# Changing a minibinder against a Tol-Pal thioesterase

A phenylalanine stands out at this site on the bacterial Tol-Pal system-associated acyl-CoA thioesterase, offering a binder both a backbone for hydrogen bonding and a ring for packing. All structures and outcomes here come from computation, not from experiment.

Target sequence: MFLWPVRVYYEDTDSGGVVYHANYMKFMERARTEWLRSHGFEQDELARRDGVIFAVHRASLAFLRPARFNDRLQVSVCLAGHGAASLDFIQEVRPQAGAGTRGEGAGVYCRGEVGVACLDAATLRPRRIPPCLRKILRDR

Starting binder, 68 residues: GNLVGRRLEQDFFDEDGRHFVRLTVTNLRTGRPASRIVQLPGNPAEEQTAPLEDVDGRTLEFLMRRLM

This is the structural model for those sequences.
Amino acid sequence: MFLWPVRVYYEDTDSGGVVYHANYMKFMERARTEWLRSHGFEQDELARRDGVIFAVHRASLAFLRPARFNDRLQVSVCLAGHGAASLDFIQEVRPQAGAGTRGEGAGVYCRGEVGVACLDAATLRPRRIPPCLRKILRDR
Amino acid sequence: GNLVGRRLEQDFFDEDGRHFVRLTVTNLRTGRPASRIVQLPGNPAEEQTAPLEDVDGRTLEFLMRRLM
Repeated sequence: MFLWPVRVYYEDTDSGGVVYHANYMKFMERARTEWLRSHGFEQDELARRDGVIFAVHRASLAFLRPARFNDRLQVSVCLAGHGAASLDFIQEVRPQAGAGTRGEGAGVYCRGEVGVACLDAATLRPRRIPPCLRKILRDR
Repeated sequence: GNLVGRRLEQDFFDEDGRHFVRLTVTNLRTGRPASRIVQLPGNPAEEQTAPLEDVDGRTLEFLMRRLM
């Protein structure tokens, strides 16, 4: 399971030190980007060399508990499914392992389901995921 | 936060060359949803910077981003 660490800074929070709900989406985006990078893919190179970009076409985020300034978090990335031109992610924002969690330790701050479409970089129409990337999808 | 105990859903779609998002907020305790459809000013690959004043305020600016 891919995990990406995030530290909450004041810039991520409201005046009460609570993470703005929109910033969970930013944390999830970073984690998906790093997941892709960990498999050897840079998005700018995919656009230039393979002619594809990826865009969110749907997202569902459940906000379960507030994260706060200076919390150490981990963001998971699970590729739960894919189609010819789509990737389906499940992601959770949790306390980072060993970070001195509050409460039950397995608490989830935010859980997300994120659908990503593969698009032709020039036309922005849906397009089949290129073969180089399809290899990592089969290893699920 | 303001959405704790809720689910926010975004469904992006195109119609007649225009770009839209369906936003749904569901209260997780009651299961009761509320939805609206908002027309977007850009294409799906661009970061959306125009604020949508009536729905989820600052959150909507970020959630309109369509990057992976």

The phenylalanine is target Phe63. The binder's first strand pairs with it and with target Leu61, Ala59 and His57, while the binder's C-terminal region meets helical target residues such as Met25 and Glu29. Every change is made in the binder, on the best design so far, and is carried forward only where stated.

## Gln10Glu

Is the Gln10Glu variant predicted to bind less or more avidly than the starting design?

Result: About equally avidly. Binder Glu10 keeps the backbone hydrogen bond to target Ala59 and adds packing against target Met25. Glutamate and glutamine are nearly the same shape, which may explain why the new charge is tolerated.

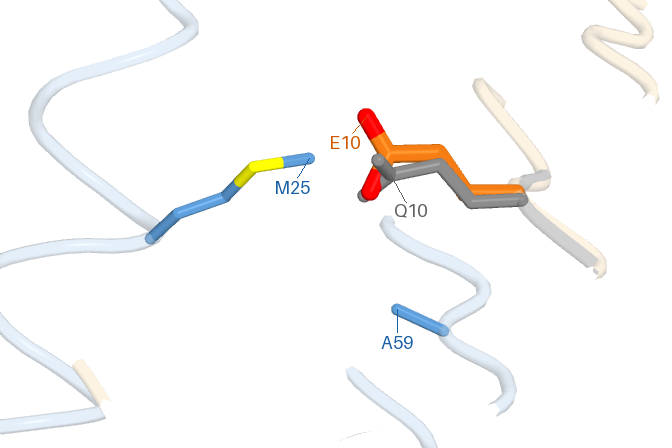
Gln10Glu, with the old side chain in gray, the new one in orange and target Met25 and Ala59 in blue. These views use one predicted model apiece and draw its polar contacts as dashes; some don't hold up in repeat predictions, and the text doesn't count them.

## Glu9Pro

Is Glu9Pro favourable or unfavourable for predicted binding?

Result: Strongly unfavourable. Binder Glu9 rests against target Ser60, whereas the proline variant cannot be placed reliably on the target. Proline lacks an amide hydrogen and restricts the backbone, so it probably distorts the pairing strand.

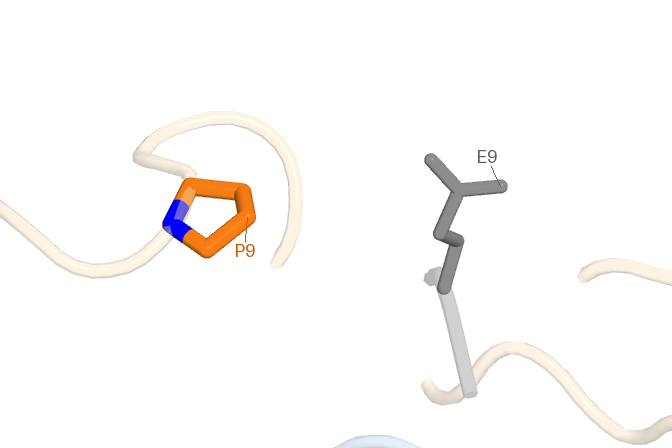
Glu9Pro, with the old binder overlaid on the new pose.

## Arg7Gln

Would the Arg7Gln variant be preferred over the best design so far for engaging the target?

Result: No, it is predicted to bind worse. Binder Gln7 still hydrogen-bonds to target Ser60 and also meets target Ala62, so the contacts do not explain the decline. Arginine's length or charge may matter.

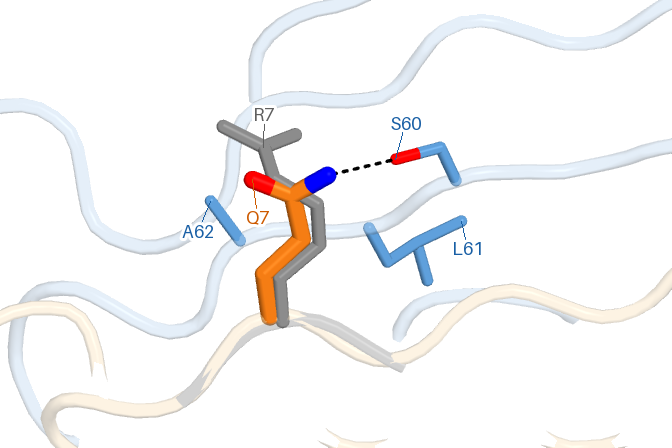
Arg7Gln beside target Ser60, Leu61 and Ala62.

## Glu9Thr

Should the Glu9Thr variant be expected to bind less or more avidly than the best design so far?

Result: More avidly, by prediction, and the change is carried forward. Where glutamate only lies against target Ser60, binder Thr9 also hydrogen-bonds to it. Nearby, binder Asp11 gains a salt bridge with target Arg58. Threonine plausibly helps because its hydroxyl can reach the short serine and its beta-branched shape, forking next to the backbone, suits a strand.

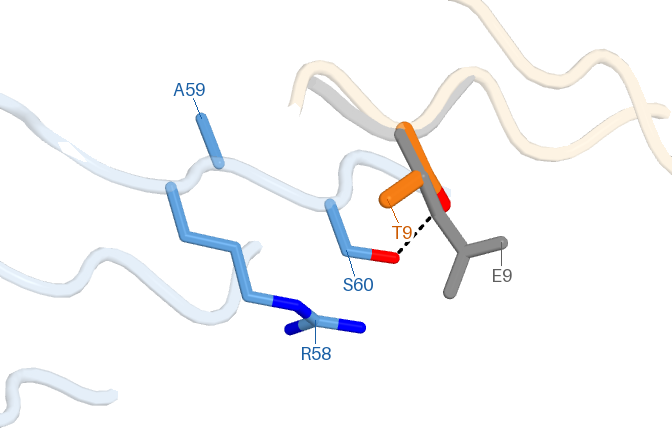
Glu9Thr with target Arg58, Ala59 and Ser60.

## Arg6Glu

Is Arg6Glu favourable or unfavourable for modelled binding?

Result: Neither; it looks neutral. Either residue at binder position 6 makes the backbone hydrogen bond with target Phe63. That bond does not involve the side chain, which is probably why reversing the charge matters so little.

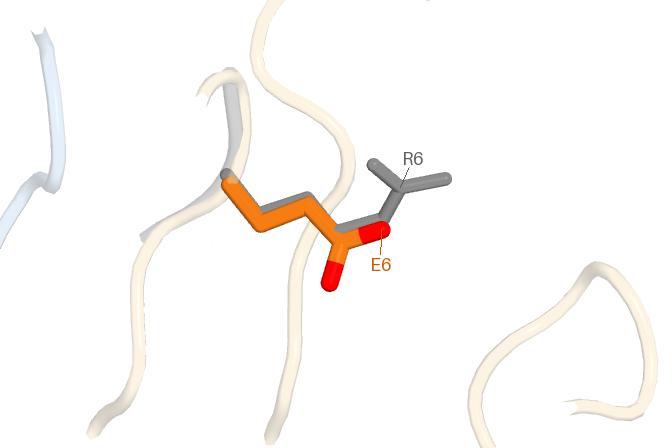
A close view of Arg6Glu, with no target residue near enough to draw.

## Val4Ile

Would the Val4Ile variant be preferred over the best design so far?

Result: No; neither is predicted to bind better. In the loop before the pairing strand, binder Val4 touches target Pro66, and isoleucine extends that contact to target Phe63, Leu64 and Arg65. The extra carbon seems to fit, but a wider footprint brings no clear benefit.

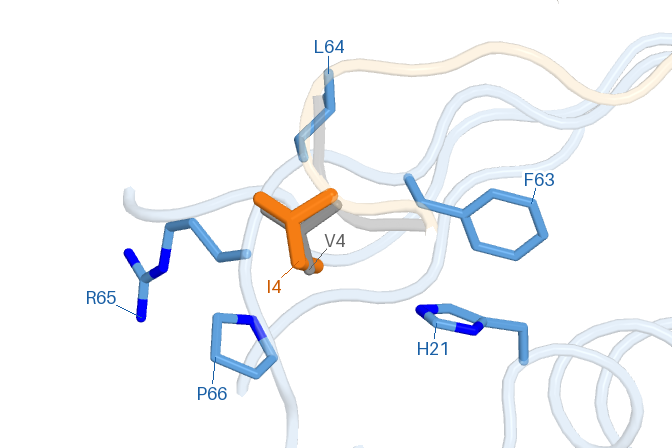
Val4Ile among target His21, Phe63, Leu64, Arg65 and Pro66.

## Leu8His

Is the Leu8His variant predicted to bind less or more avidly than the best design so far?

Result: Far less avidly. Binder Leu8 sits mid-strand, its backbone bonded to target Leu61, and with histidine no dependable binding arrangement emerges. Histidine could in principle make the same bond, so the likely trouble is a polar ring where a hydrophobic side chain belongs.

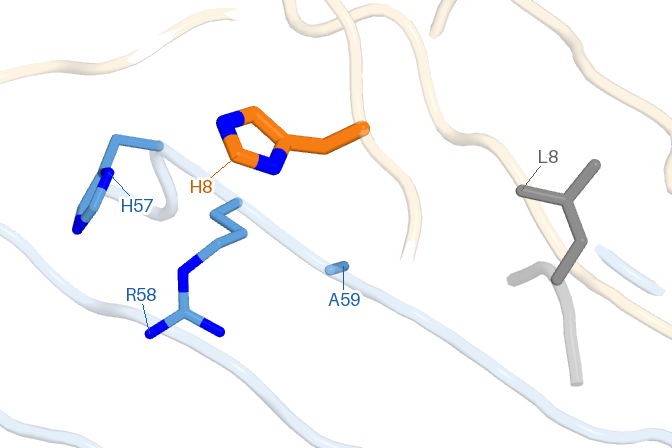
Leu8His with target His57, Arg58 and Ala59, the old binder superimposed on the new pose.

## Met64Ile

Is Met64Ile favourable or unfavourable for computed binding?

Result: Favourable, and it is kept alongside Glu9Thr. Neither residue at position 64, in the binder's fifth strand, holds a lasting contact with the target. Elsewhere, binder Val4 gains packing against target Leu64 and Arg65, and binder Leu8 against target His21. The benefit appears indirect, perhaps because isoleucine steadies the binder's own sheet.

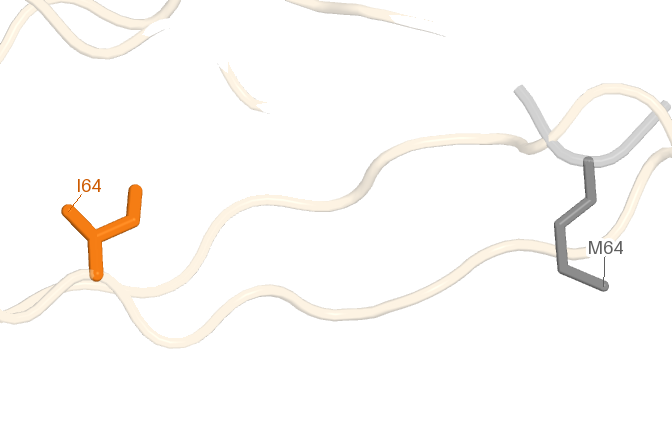
Met64Ile, with the old binder laid over the new pose.

## Gly5Val

Would the Gly5Val variant be preferred over the best design so far for engaging the target?

Result: No, its predicted binding is far worse. Binder Gly5 forms a backbone hydrogen bond with target Phe63, but the valine variant has no trustworthy placement. Glycine may be needed because space is tight here, or because the backbone takes a shape that valine resists.

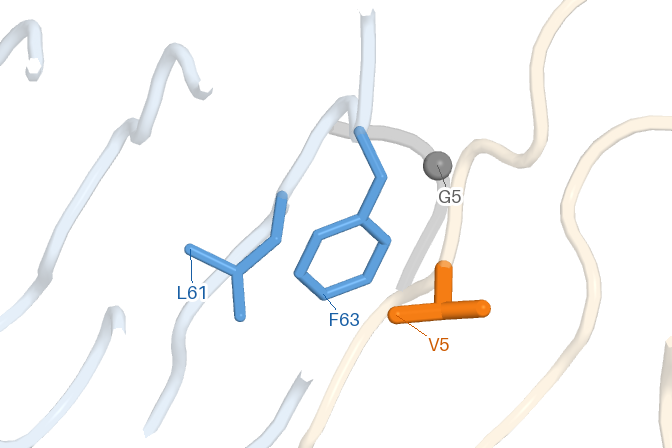
Gly5Val near target Leu61 and Phe63, with the old binder overlaid on the new pose.

## Arg7Asn

Is the Arg7Asn variant expected to bind less or more avidly than the best design so far?

Result: Less avidly. Binder Asn7 keeps the hydrogen bond to target Ser60, but trades packing against target Ala62 for contact with target Leu61, including a hydrogen bond to its backbone. The binder shifts, and its Val4 and Leu8 lose their recently gained packing. As with glutamine, a shorter, neutral side chain seems a poor substitute for arginine.

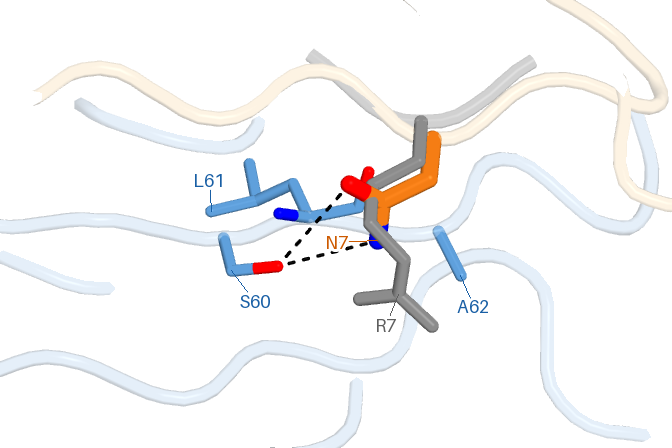
Arg7Asn beside target Ser60, Leu61 and Ala62.

## Gln10Arg

Is Gln10Arg favourable or unfavourable for predicted binding?

Result: Very unfavourable. The backbone bond to target Ala59 survives, but the binder moves. Its Val4 leaves target Leu64 and Arg65, and its Leu8 leaves target His21. New contacts, binder Gln48 with target Ala55 and binder Leu60 with target His21, do not compensate. Since glutamate is tolerated here, arginine's size or positive charge is the likely problem.

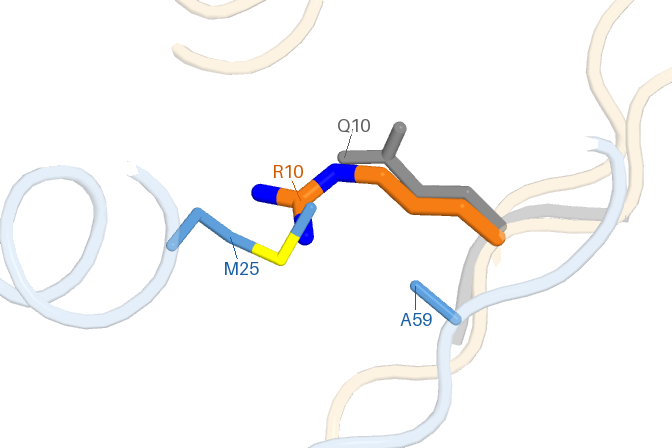
Gln10Arg with target Met25 and Ala59.

## Asp11Trp

Would the Asp11Trp variant be preferred over the best design so far?

Result: No, it binds worse in the model. Binder Asp11 lies against target Arg58 and forms a salt bridge with it, whereas tryptophan only grazes target His57. Binder Val4 and Leu8 also lose packing. A large ring apparently cannot replace the charge pair.

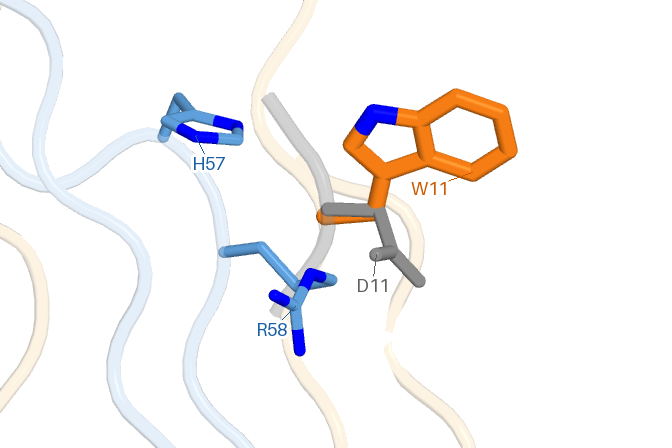
Asp11Trp next to target His57 and Arg58.

## Val4Leu

Is the Val4Leu variant predicted to bind less or more avidly than the best design so far?

Result: Less avidly. Leucine still meets target Leu64 and Arg65, and binder Phe62 gains contact with target Ala22. However, binder Leu8 parts from target His21 and Phe63, and binder Pro44 from target Leu124. Given that isoleucine is tolerated, this loop position may prefer beta branching.

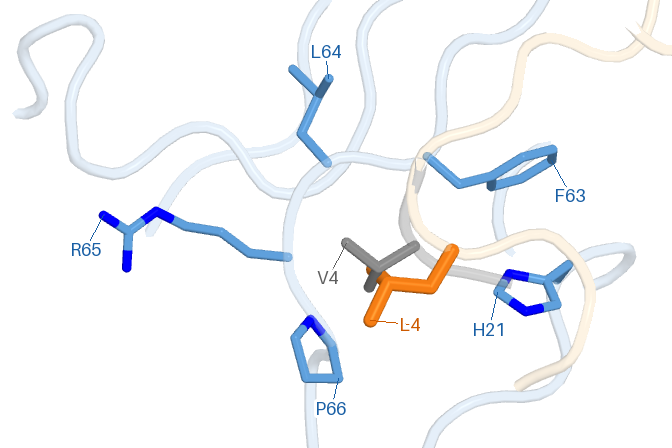
Val4Leu among target His21, Phe63, Leu64, Arg65 and Pro66.

## Phe12Leu

Is Phe12Leu favourable or unfavourable for modelled binding?

Result: Unfavourable. Binder Leu12 keeps the backbone bond and packing with target His57, but lacks the ring's contact with target Val56. The binder repositions, gaining contacts through its Glu46 and Leu60 while losing some through Val4 and Leu8. In this design, phenylalanine's reach may help hold the strand in place.

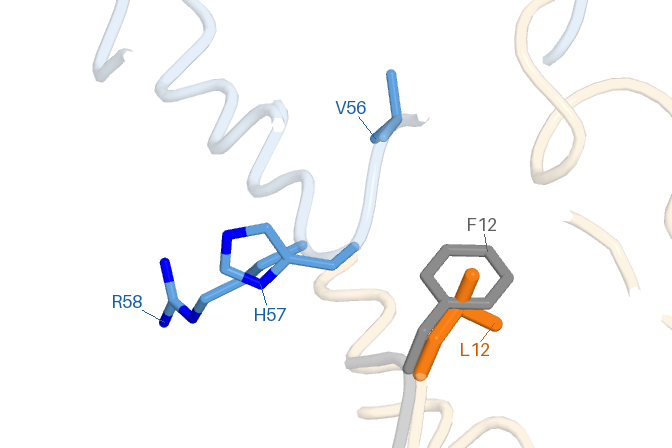
Phe12Leu with target Val56, His57 and Arg58.

## Leu3Pro

Would the Leu3Pro variant be preferred over the best design so far for engaging the target?

Result: No, its computed binding is weaker. Binder Leu3 touches target His21, and proline touches target Phe63 as well. Yet the binder shifts and its Val4 and Leu8 lose packing, even as its Glu53 gains a salt bridge with target Lys26. A stiffer loop may seat the neighbouring strand less well.

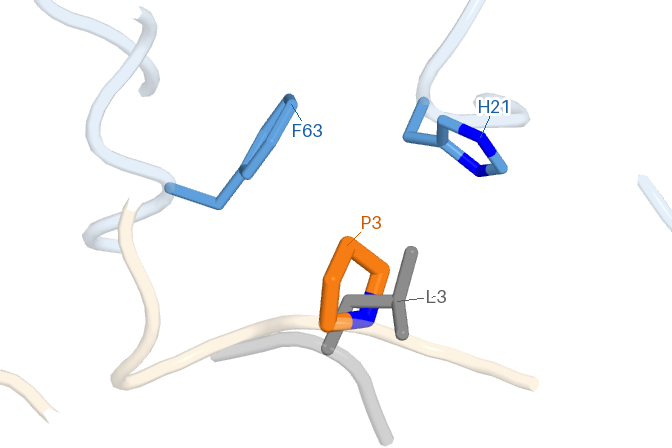
Leu3Pro beside target His21 and Phe63.

## Arg65Lys

Is the Arg65Lys variant expected to bind less or more avidly than the best design so far?

Result: Less avidly. Binder Arg65, in the C-terminal tail, lies against target Lys26 and forms a salt bridge with target Glu29. Lysine sustains neither contact, and the binder moves. Positive charge alone seems insufficient without arginine's longer reach and broad hydrogen-bonding tip.

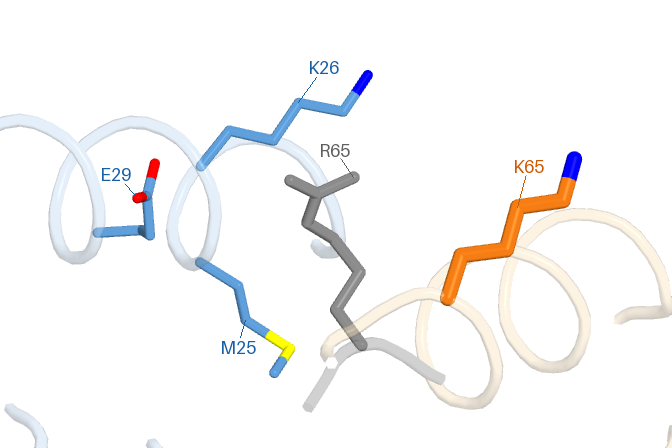
Arg65Lys with target Met25, Lys26 and Glu29.

## Arg66Glu

Is Arg66Glu favourable or unfavourable for predicted binding?

Result: Unfavourable. Binder Arg66 ties the tail to target Val56 through a backbone hydrogen bond. Glutamate makes no persistent contact, and the binder settles differently. Even a backbone bond can depend on the side chain, perhaps especially in a flexible tail.

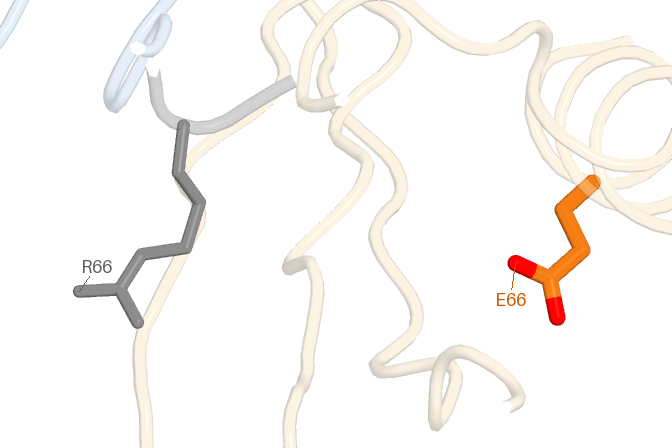
Arg66Glu, with the old binder superimposed on the new pose.

## Leu60Val

Would the Leu60Val variant be preferred over the best design so far?

Result: Yes, it is predicted to bind better, and the change is carried forward. Binder Leu60, in the fifth strand, has no stable target contact, and valine only brushes target His21. Binder Leu63 and Arg65 gain packing against target Met25, although binder Leu8 loses target His21. A smaller, strand-favouring residue may let this segment sit better against the target helix.

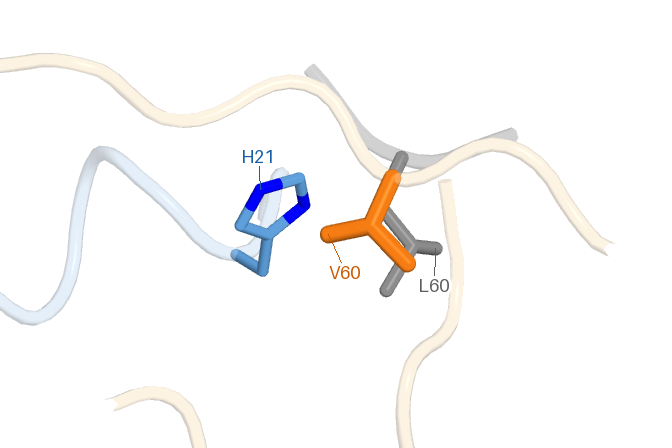
Leu60Val near target His21.

## Phe12Leu in the Val60 binder

With binder Val60 in place, is the Phe12Leu variant predicted to bind less or more avidly than the best design so far?

Result: About equally avidly, so phenylalanine stays. Leucine again keeps target His57 and loses target Val56. Binder Met68 gains a backbone hydrogen bond to target Thr33, while binder Leu63 and Arg65 lose target Met25. This time the binder holds its position, suggesting that the ring's value depends on the rest of the design.

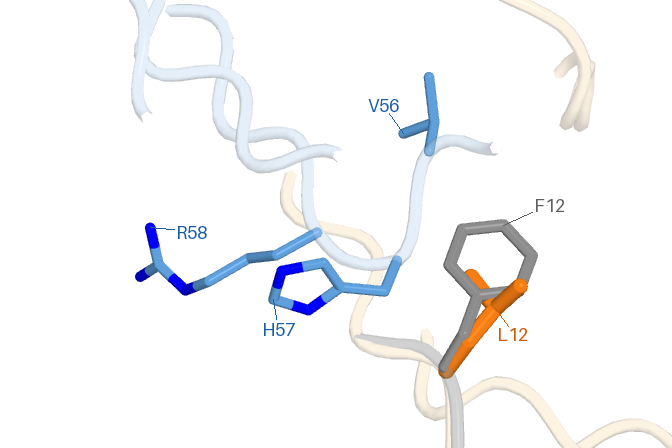
Phe12Leu in the Val60 binder, with target Val56, His57 and Arg58.

## What this target wants from a binder

The best design overall is Glu9Thr+Leu60Val+Met64Ile. It is predicted to bind far better than the start, with a confidently modelled interface.

Final sequence: GNLVGRRLTQDFFDEDGRHFVRLTVTNLRTGRPASRIVQLPGNPAEEQTAPLEDVDGRTVEFLIRRLM

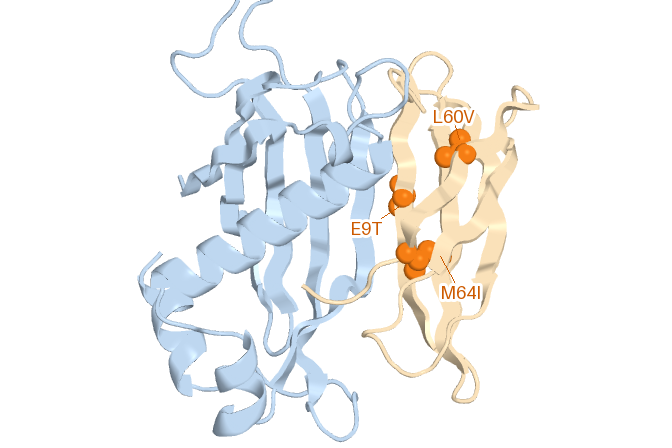
The whole final complex, with the target in pale blue, the binder in pale orange and the side chains that differ from the start as orange spheres.

The predictions favour a binder strand whose backbone pairs with the target from His57 to Phe63. On that binder strand they favour glycine at 5, arginine at 7, hydrophobic leucine at 8, threonine at 9 for target Ser60, and aspartate at 11 for target Arg58. Binder position 6 accepts either charge, 10 accepts glutamine or glutamate, and phenylalanine is the safer choice at 12. The preceding loop does best with leucine at 3 and a beta-branched residue at 4.

At the other end, the predictions favour binder Arg65 for target Glu29 and binder Arg66 for the backbone of target Val56. Binder Met68 nestles against target Leu36, Phe54 and Phe89, though no change tests it. Beta-branched residues at binder positions 60 and 64 help despite little direct contact.

The changes most to avoid, by prediction, all lie in the binder's pairing strand: valine at 5, histidine at 8, proline at 9 and arginine at 10.